# Binding a helical face of a Clostridium tetani sigma factor

This site on the Clostridium tetani RNA polymerase sigma factor posed a mixed chemical problem. Its helices presented aromatic and aliphatic side chains among polar and charged ones, so a binder had to cover greasy surface without stranding groups that need water or a partner. Every structure and binding outcome here came from computation, not experiment.

The target sequence: MMLNRNKNKDKSKHFNQLVSMIWPDVVKYIFSITKNETLTEDVLQNTLIIAYKNFSKLKDIDKFKSWVFTIARRESITLIKKYKREVTIKNNIIEIIPDENFSLPEQCILREELIML

The starting 76-residue minibinder, the initial lead: MKEESEEELKELEEEFDKLKKEYEKTGSDSVFVGLFIVHILIVELAEKNGIVEEEIAELLKEAKEYFREYVRRQIQ

In silico complex, binder last:
């Protein structure tokens, strides 16, 4: 008897119900920031992995949409900075680009719970 | 112990294949999210049990392609 498997199915079903209601909007939101199809794919994957792994920590379910969009925004900015840095190096263009420090307005989700999958 | 992990991986891979076929028929957002969740579970199981990426490489490739196609449809 695998009781843990039943709990995982219940969590998966609940998360699926909530995410599927907003999923197309999340994709469009990420693209509005990244303006890049490939980058949007990477951000979307990271956003949903982070959201799924931390779903049990969300205390107010009514905040699910805003919570996911917050993760999506942070991941978009992070990956845009990484992409710009790689492009600059590849093209041998030396631009003085100020490193913008990110601000953590809220500590619900930390990027350091990483998905290097 | 390892045998239980291999059985669970096989069950998840079968679920992935079922959801893949259903998504191809329906284009449903809910089915797509289900496919993504099963993909997460497979990756977590592989990491937890030291299963090498080579054993799940085809699934990872398929999941990436589904994400790519979904993104393209949404931003059209």
């Amino acid at each position: 008897m695998m009781l843990n498997r039943n709990k995982n199915k219940d969590k998966s079903k609940h998360f699926n119900q909530l995410v599927s209601m907003i999923w197309p909007d999340v994709v469009k939101y990420i693209f509005s920031i990244t303006k890049n199809e490939t980058l949007t794919e990477d951000v979307l994957q990271n956003t949903l992995i982070i959201a799924y792994k931390n779903f049990s920590k969300l205390k107010d379910i009514d905040k699910f949409k805003s919570w996911v969009f917050t993760i999506a925004r942070r991941e978009s900015i992070t990956l845009i900075k990484k992409y710009k840095r790689e492009v600059t190096i590849k093209n041998n263009i030396i631009e003085i680009i100020p490193d913008e420090n990110f601000s953590l307005p809220e500590q619900c989700i930390l990027r350091e719970e990483l998905i290097m999958l | 112990m390892k045998e239980e992990s291999e059985e669970e991986l096989k069950e998840l891979e079968e679920e992935f294949d079922k959801l893949k076929k259903e998504y191809e028929k329906t284009g449903s957002d809910s089915v797509f999210v289900g496919l993504f969740i099963v993909h997460i579970l497979i990756v977590e199981l592989a990491e937890k049990n030291g299963i090498v990426e080579e054993e799940i490489a085809e699934l990872l490739k398929e999941a990436k392609e589904y994400f790519r196609e979904y993104v393209r449809r949404q931003i059209q």

All edits were made in the binder, each pair on the current lead.

## The aromatic and aliphatic face

The first design combined p.Phe32Tyr and p.Val33Lys in helix 2. Phe32 had rested on target Trp23, and Val33 among target Asn16, Val19, Ser20 and Trp23. The pair likely made a far looser binder. No reliable pose emerged, perhaps because lysine brought charge into an enclosed spot.

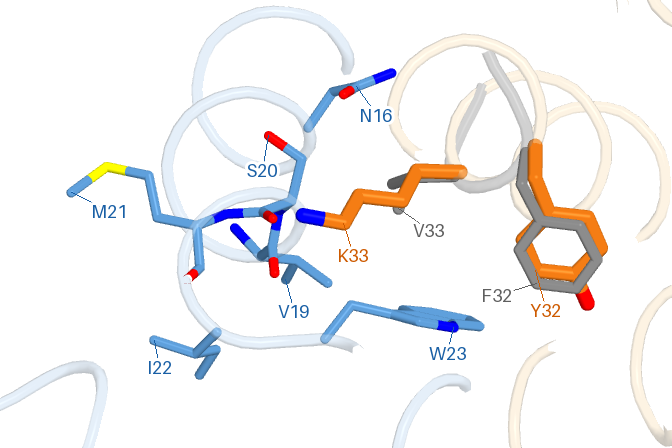
p.Val33Lys and p.Phe32Tyr laid onto the earlier pose near target Asn16, Val19 and Trp23, with old side chains gray, new ones orange and target residues blue. In every panel, a dashed line is a polar contact in that particular model; the description keeps to bonds found in a majority of the models.

Next, p.Phe32Tyr was paired with p.Leu41Tyr, replacing a helix 2 leucine that lay against target Tyr52. Introducing them decreased predicted affinity. Tyr32 kept the ring contact, and Tyr41 reached target Asn8 and hydrogen-bonded to Ser12 and Tyr52, but Val33 left target Ser20. New hydrogen bonds evidently did not guarantee a better fit.

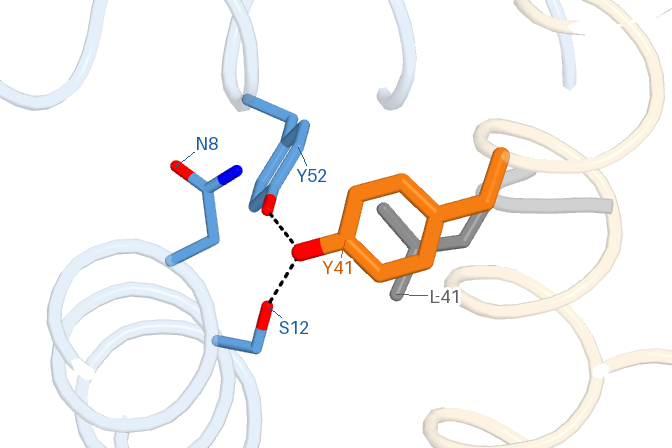
p.Leu41Tyr with target Asn8, Ser12 and Tyr52.

The edits p.Phe36Met and p.Ile75Val changed a helix 2 ring touching target Leu48 and Ile49, and a helix 3 residue touching target Phe31 and Glu37. For modelled binding, they were strongly beneficial, and this design became the current lead. Met36 kept only Leu48, Val75 kept both partners, and binder Ile40 gained target Leu48. Slimmer side chains may have let the helices settle, though neither edit was tested alone.

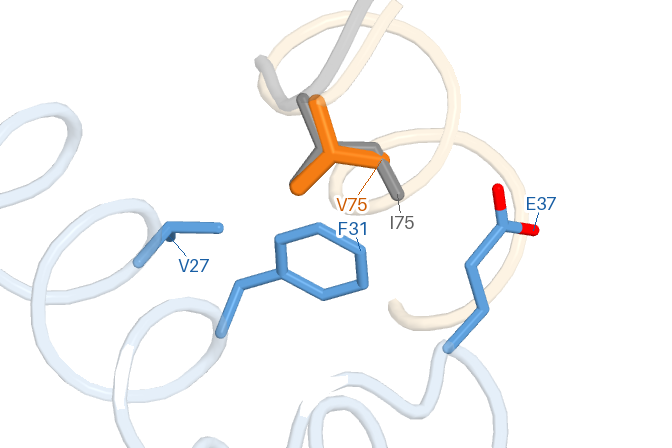
p.Ile75Val with target Val27, Phe31 and Glu37.

## The polar margins and neighboring contacts

Then came p.Ser30Asn and p.Lys64Asn. Ser30, in helix 2, had made a backbone hydrogen bond to target Asn16, while Lys64, in helix 3, only grazed target Asp42. The target was predicted to find this a far looser partner. Asn30 bonded to target Ser20 instead, and Asn64 to target Gln45. Losing the backbone bond may have outweighed both.

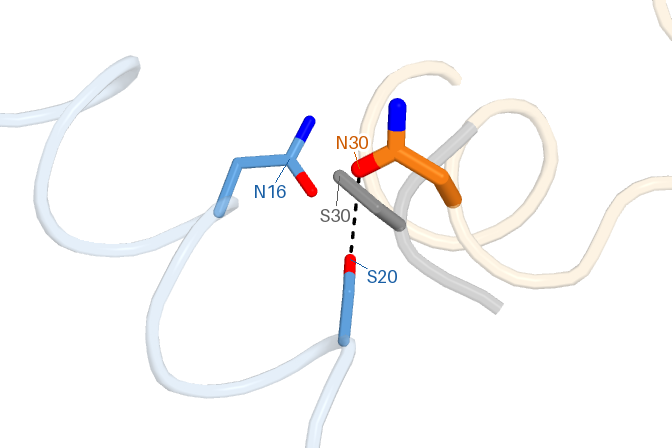
p.Ser30Asn with target Asn16 and Ser20.

Another design joined p.Phe32Tyr to p.Val33Ile, at the two positions against target Trp23. It likely bound neither tighter nor looser than the current lead. Both residues kept their partners. This apparent tolerance of Tyr32 pointed to Lys33 and Tyr41 as the likelier causes of the earlier losses.

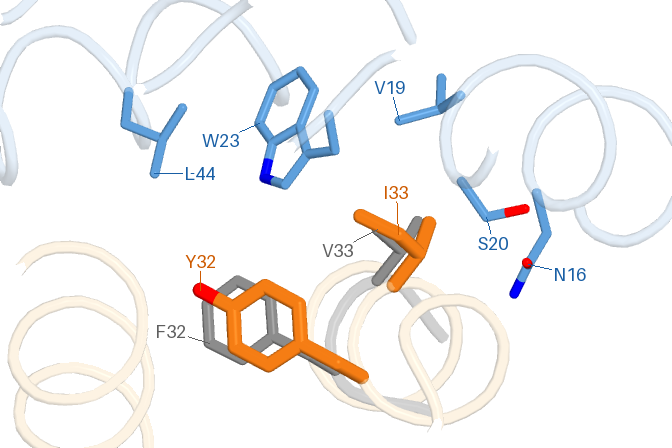
p.Val33Ile and p.Phe32Tyr with target Asn16, Val19, Ser20, Trp23 and Leu44.

In helix 2, p.Asp29Leu and p.Ser30His altered a contact with target Pro24 and the residue bonded to target Asn16. Introducing them sharply decreased computed affinity. Leu29 spread across target Ser20, Trp23 and Pro24, and His30 kept the backbone bond, but binder Val33 lost Ser20 and binder Gln74 lost Pro24. The new residues may have displaced their neighbors.

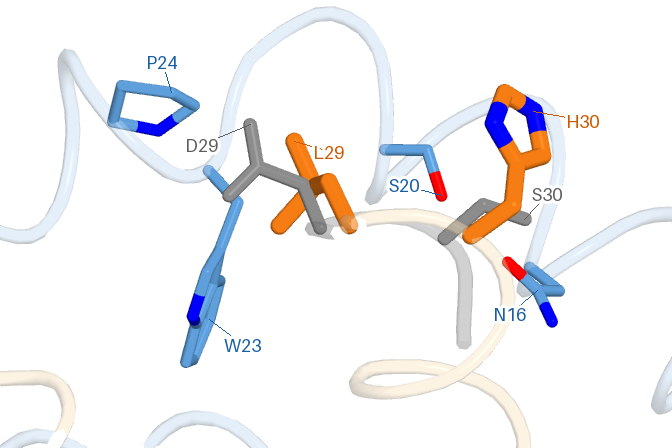
p.Asp29Leu and p.Ser30His with target Asn16, Ser20, Trp23 and Pro24.

In helix 3, p.Lys64Met and p.Val71Ala changed the lysine skimming target Asp42 and a valine seated on target Thr40 and Glu41. For predicted binding, they were severely harmful. The model found no dependable pose. Alanine may have left a hollow, but both designs that removed Lys64 fared badly, so its charge could also have mattered.

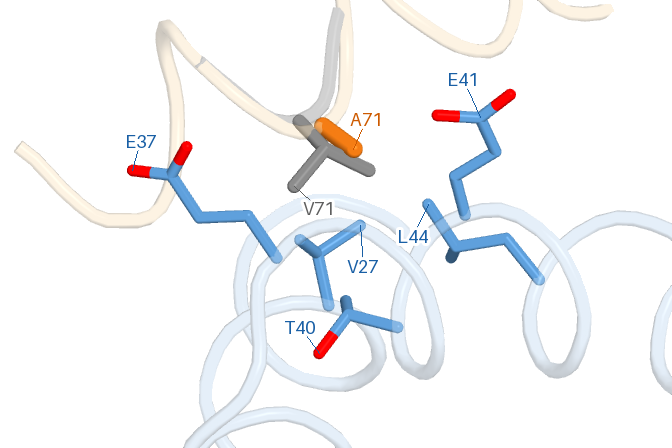
p.Val71Ala with target Val27, Glu37, Thr40, Glu41 and Leu44.

The pair p.Gly34Asp and p.Phe67Thr replaced a helix 2 glycine at the fringe of target Asn16 and a helix 3 ring on target Leu44 and Gln45. The target was expected to find this a far tighter partner, and it became the current lead. Asp34 hydrogen-bonded to Asn16, Thr67 met target Glu41, and binder Val71 gained target Val27. Removing a bulky ring may have let helix 3 approach, and replacing glycine may have steadied helix 2.

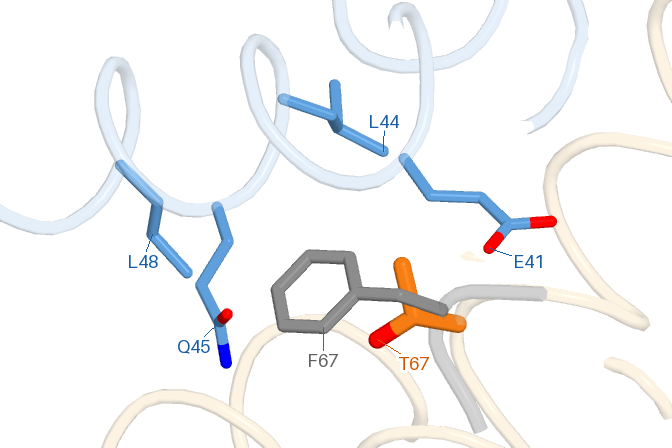
p.Phe67Thr with target Glu41, Leu44, Gln45 and Leu48.

Next, p.Phe32Leu and p.Asp34Phe changed the ring on target Trp23 and the new partner of target Asn16. They likely made a much looser binder. Leu32 held no lasting contact, and although Phe34 lay against Asn16 and bonded to it through the backbone, binder Ser30 lost its bonds there. Either disruption could have been responsible.

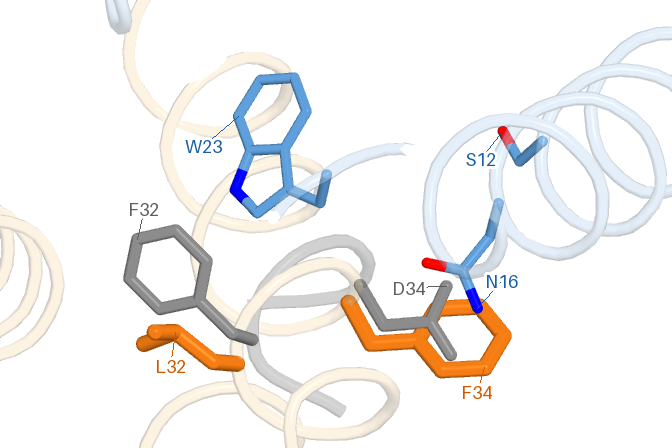
p.Asp34Phe and p.Phe32Leu with target Ser12, Asn16 and Trp23.

The edits p.Ser5Ala and p.Arg72Lys involved a helix 1 serine with no stable contact and a helix 3 arginine salt-bridged to target Glu37. Introducing them left predicted affinity essentially unchanged. Ala5 stayed clear and Lys72 only brushed Glu37, suggesting that the bridge contributed little.

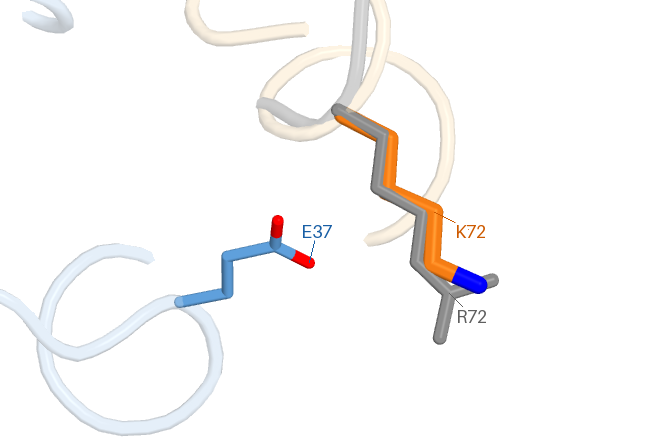
p.Arg72Lys with target Glu37.

Then p.Ser30His was combined with p.Val33Ala, altering the serine bonded to target Asn16 and the valine nestled beside it. For computed binding, this was very harmful. His30 kept the hydrogen bonds, but Ala33 reached only target Ser20, giving up Asn16, Val19 and Trp23. An underfilled pocket was plausible, although His30 had now appeared in two large losses.

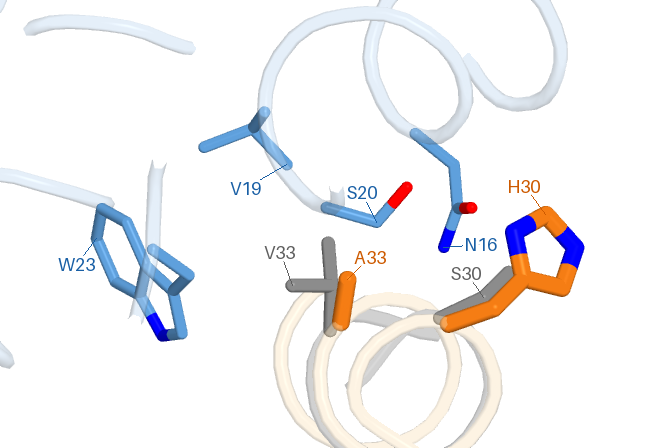
p.Val33Ala and p.Ser30His with target Asn16, Val19, Ser20 and Trp23.

## The ends of the hydrophobic patch and helix 1

The edits p.Leu41Ser and p.Tyr70Val replaced the leucine on target Tyr52 and a helix 3 ring on target Trp23 and Val27. The target was predicted to find this a much looser partner. Neither smaller residue kept a steady contact, and the pose shifted, probably because supports on both helices had gone at once.

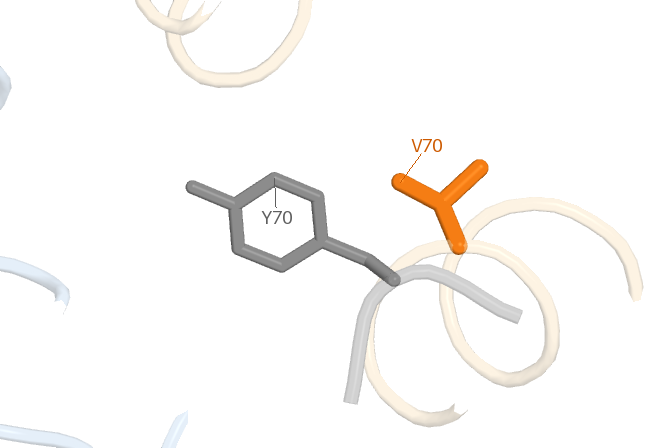
p.Tyr70Val, with the old binder laid onto the new pose and no target residue near enough to draw.

Another design carried p.Glu4Gln, at a helix 1 position without steady contact, and p.Phe32Leu, at the ring on target Trp23. It likely bound far more loosely. Gln4 remained unengaged, and Leu32 again let go of Trp23. The lost ring was the likelier cause, since a flat aromatic face can cover tryptophan more broadly than leucine can.

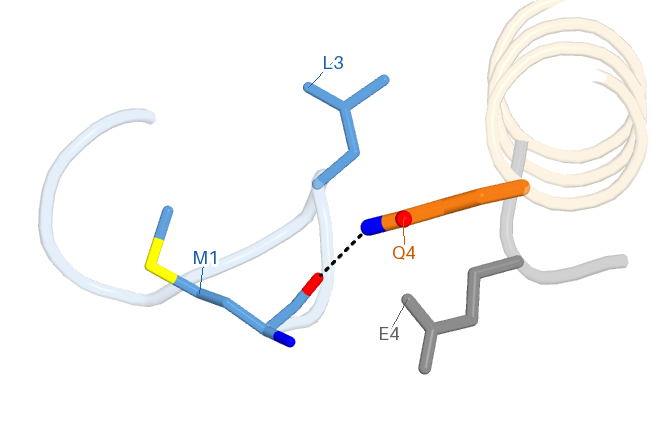
p.Glu4Gln with target Met1 and Leu3.

## The charged and polar rim

The pair p.Ser30Phe and p.Arg72Trp replaced the serine bonded to target Asn16 and the arginine paired with target Glu37. Introducing them left modelled affinity about the same. Phe30 kept the backbone bond and lay across target Asn16, Gln17 and Ser20, while Trp72 scarcely reached Glu37. Bulk at position 30 therefore seemed unable to explain the histidine results.

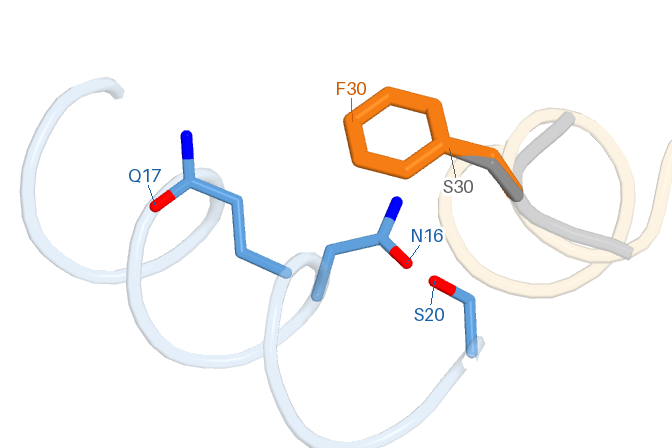
p.Ser30Phe with target Asn16, Gln17 and Ser20.

Next, p.Glu8Leu and p.Arg68Lys changed a helix 1 residue grazing target Arg5 and a helix 3 arginine salt-bridged to target Glu41. For predicted binding, they were inconsequential. Leu8 remained marginal, and Lys68 lay against Glu41 without the bridge. Water competes for exposed charges, which may explain why losing the pairing cost so little.

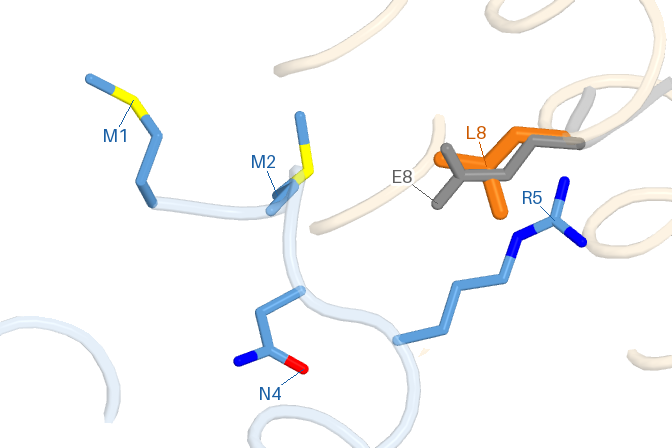
p.Glu8Leu with target Met1, Met2, Asn4 and Arg5.

The edits p.Glu11Asn and p.Arg72Glu altered a helix 1 residue by then without steady contact and reversed the charge facing target Glu37. The target was expected to find this an essentially unchanged partner. Asn11 stayed disengaged, Glu72 put like charges together, and binder Glu44 lost its bridge to target Lys53. These rim charges apparently counted for little.

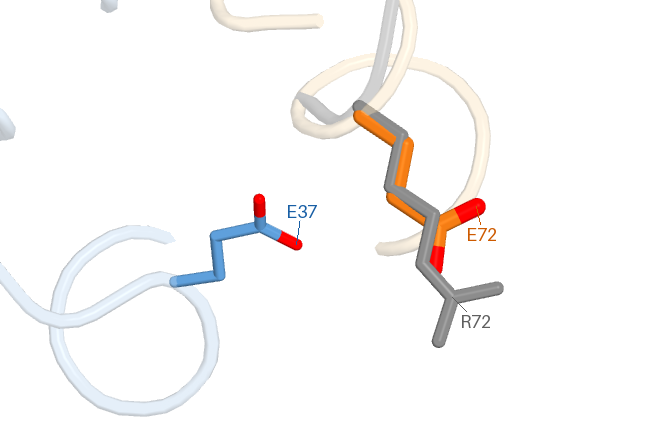
p.Arg72Glu with target Glu37.

Then p.Asp34Glu and p.Arg68Lys modified the hydrogen bond to target Asn16 and the bridge to target Glu41. They likely made the binder neither tighter nor looser. Glu34 only skimmed Asn16, and Lys68 again touched Glu41 without bridging. This suggested that Asp34's hydrogen bond alone did not account for the earlier gain.

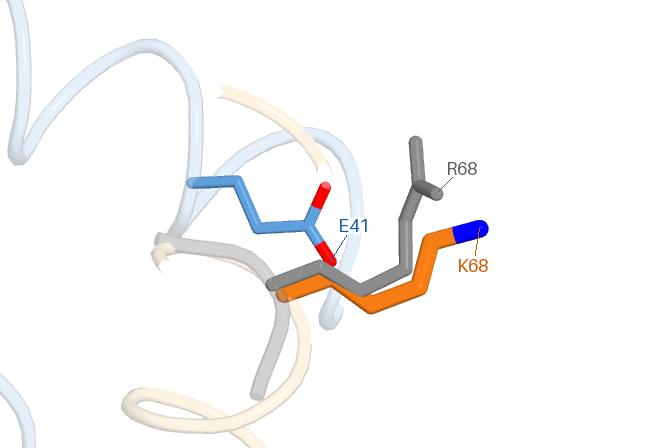
p.Arg68Lys with target Glu41.

## The patch around target Tyr52

In helix 2, p.Ile40Trp and p.Leu41Arg replaced residues resting on target Leu48 and Ile49, and on target Tyr52, respectively. Introducing them left computed affinity roughly unchanged. Trp40 covered target Ile49, Tyr52 and Lys53, and Arg41 hydrogen-bonded to Tyr52. The larger ring may have made up for the missing leucine.

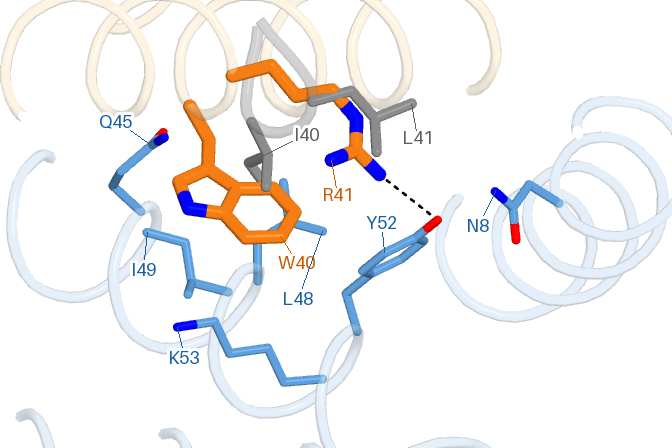
p.Ile40Trp and p.Leu41Arg with target Asn8, Gln45, Leu48, Ile49, Tyr52 and Lys53.

## What this target wants

The best design carried p.Gly34Asp, p.Phe36Met, p.Phe67Thr and p.Ile75Val. It was predicted to bind far better than the start, with a confidently modelled interface.

Its sequence: MKEESEEELKELEEEFDKLKKEYEKTGSDSVFVDLMIVHILIVELAEKNGIVEEEIAELLKEAKEYTREYVRRQVQ

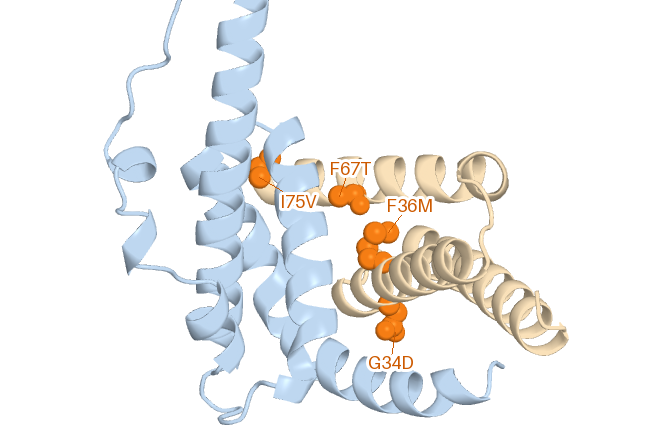
The final complex, with the target pale blue, the binder pale orange and side chains differing from the start as orange spheres.

The predictions favored an interface carried by binder helices 2 and 3. Against target Trp23, they favored an aromatic ring at binder position 32 and valine or isoleucine at 33, with Tyr70 and Val71 retained near target Val27. Binder positions 36, 40 and 41 needed to cover target Leu48, Ile49 and Tyr52, with some freedom at 40 and 41. Met36 with Val75, and Asp34 with Thr67, were favored as pairs, each removing a phenylalanine.

Around the rim, the predictions favored keeping binder position 30's backbone bond to target Asn16, with serine or phenylalanine there, and were largely indifferent to the salt bridges from 68 and 72. They disfavored designs with leucine at 32, lysine or alanine at 33, histidine or asparagine at 30, or tyrosine at 41, and those that shrank 41, 70 or 71, although paired edits left individual blame uncertain.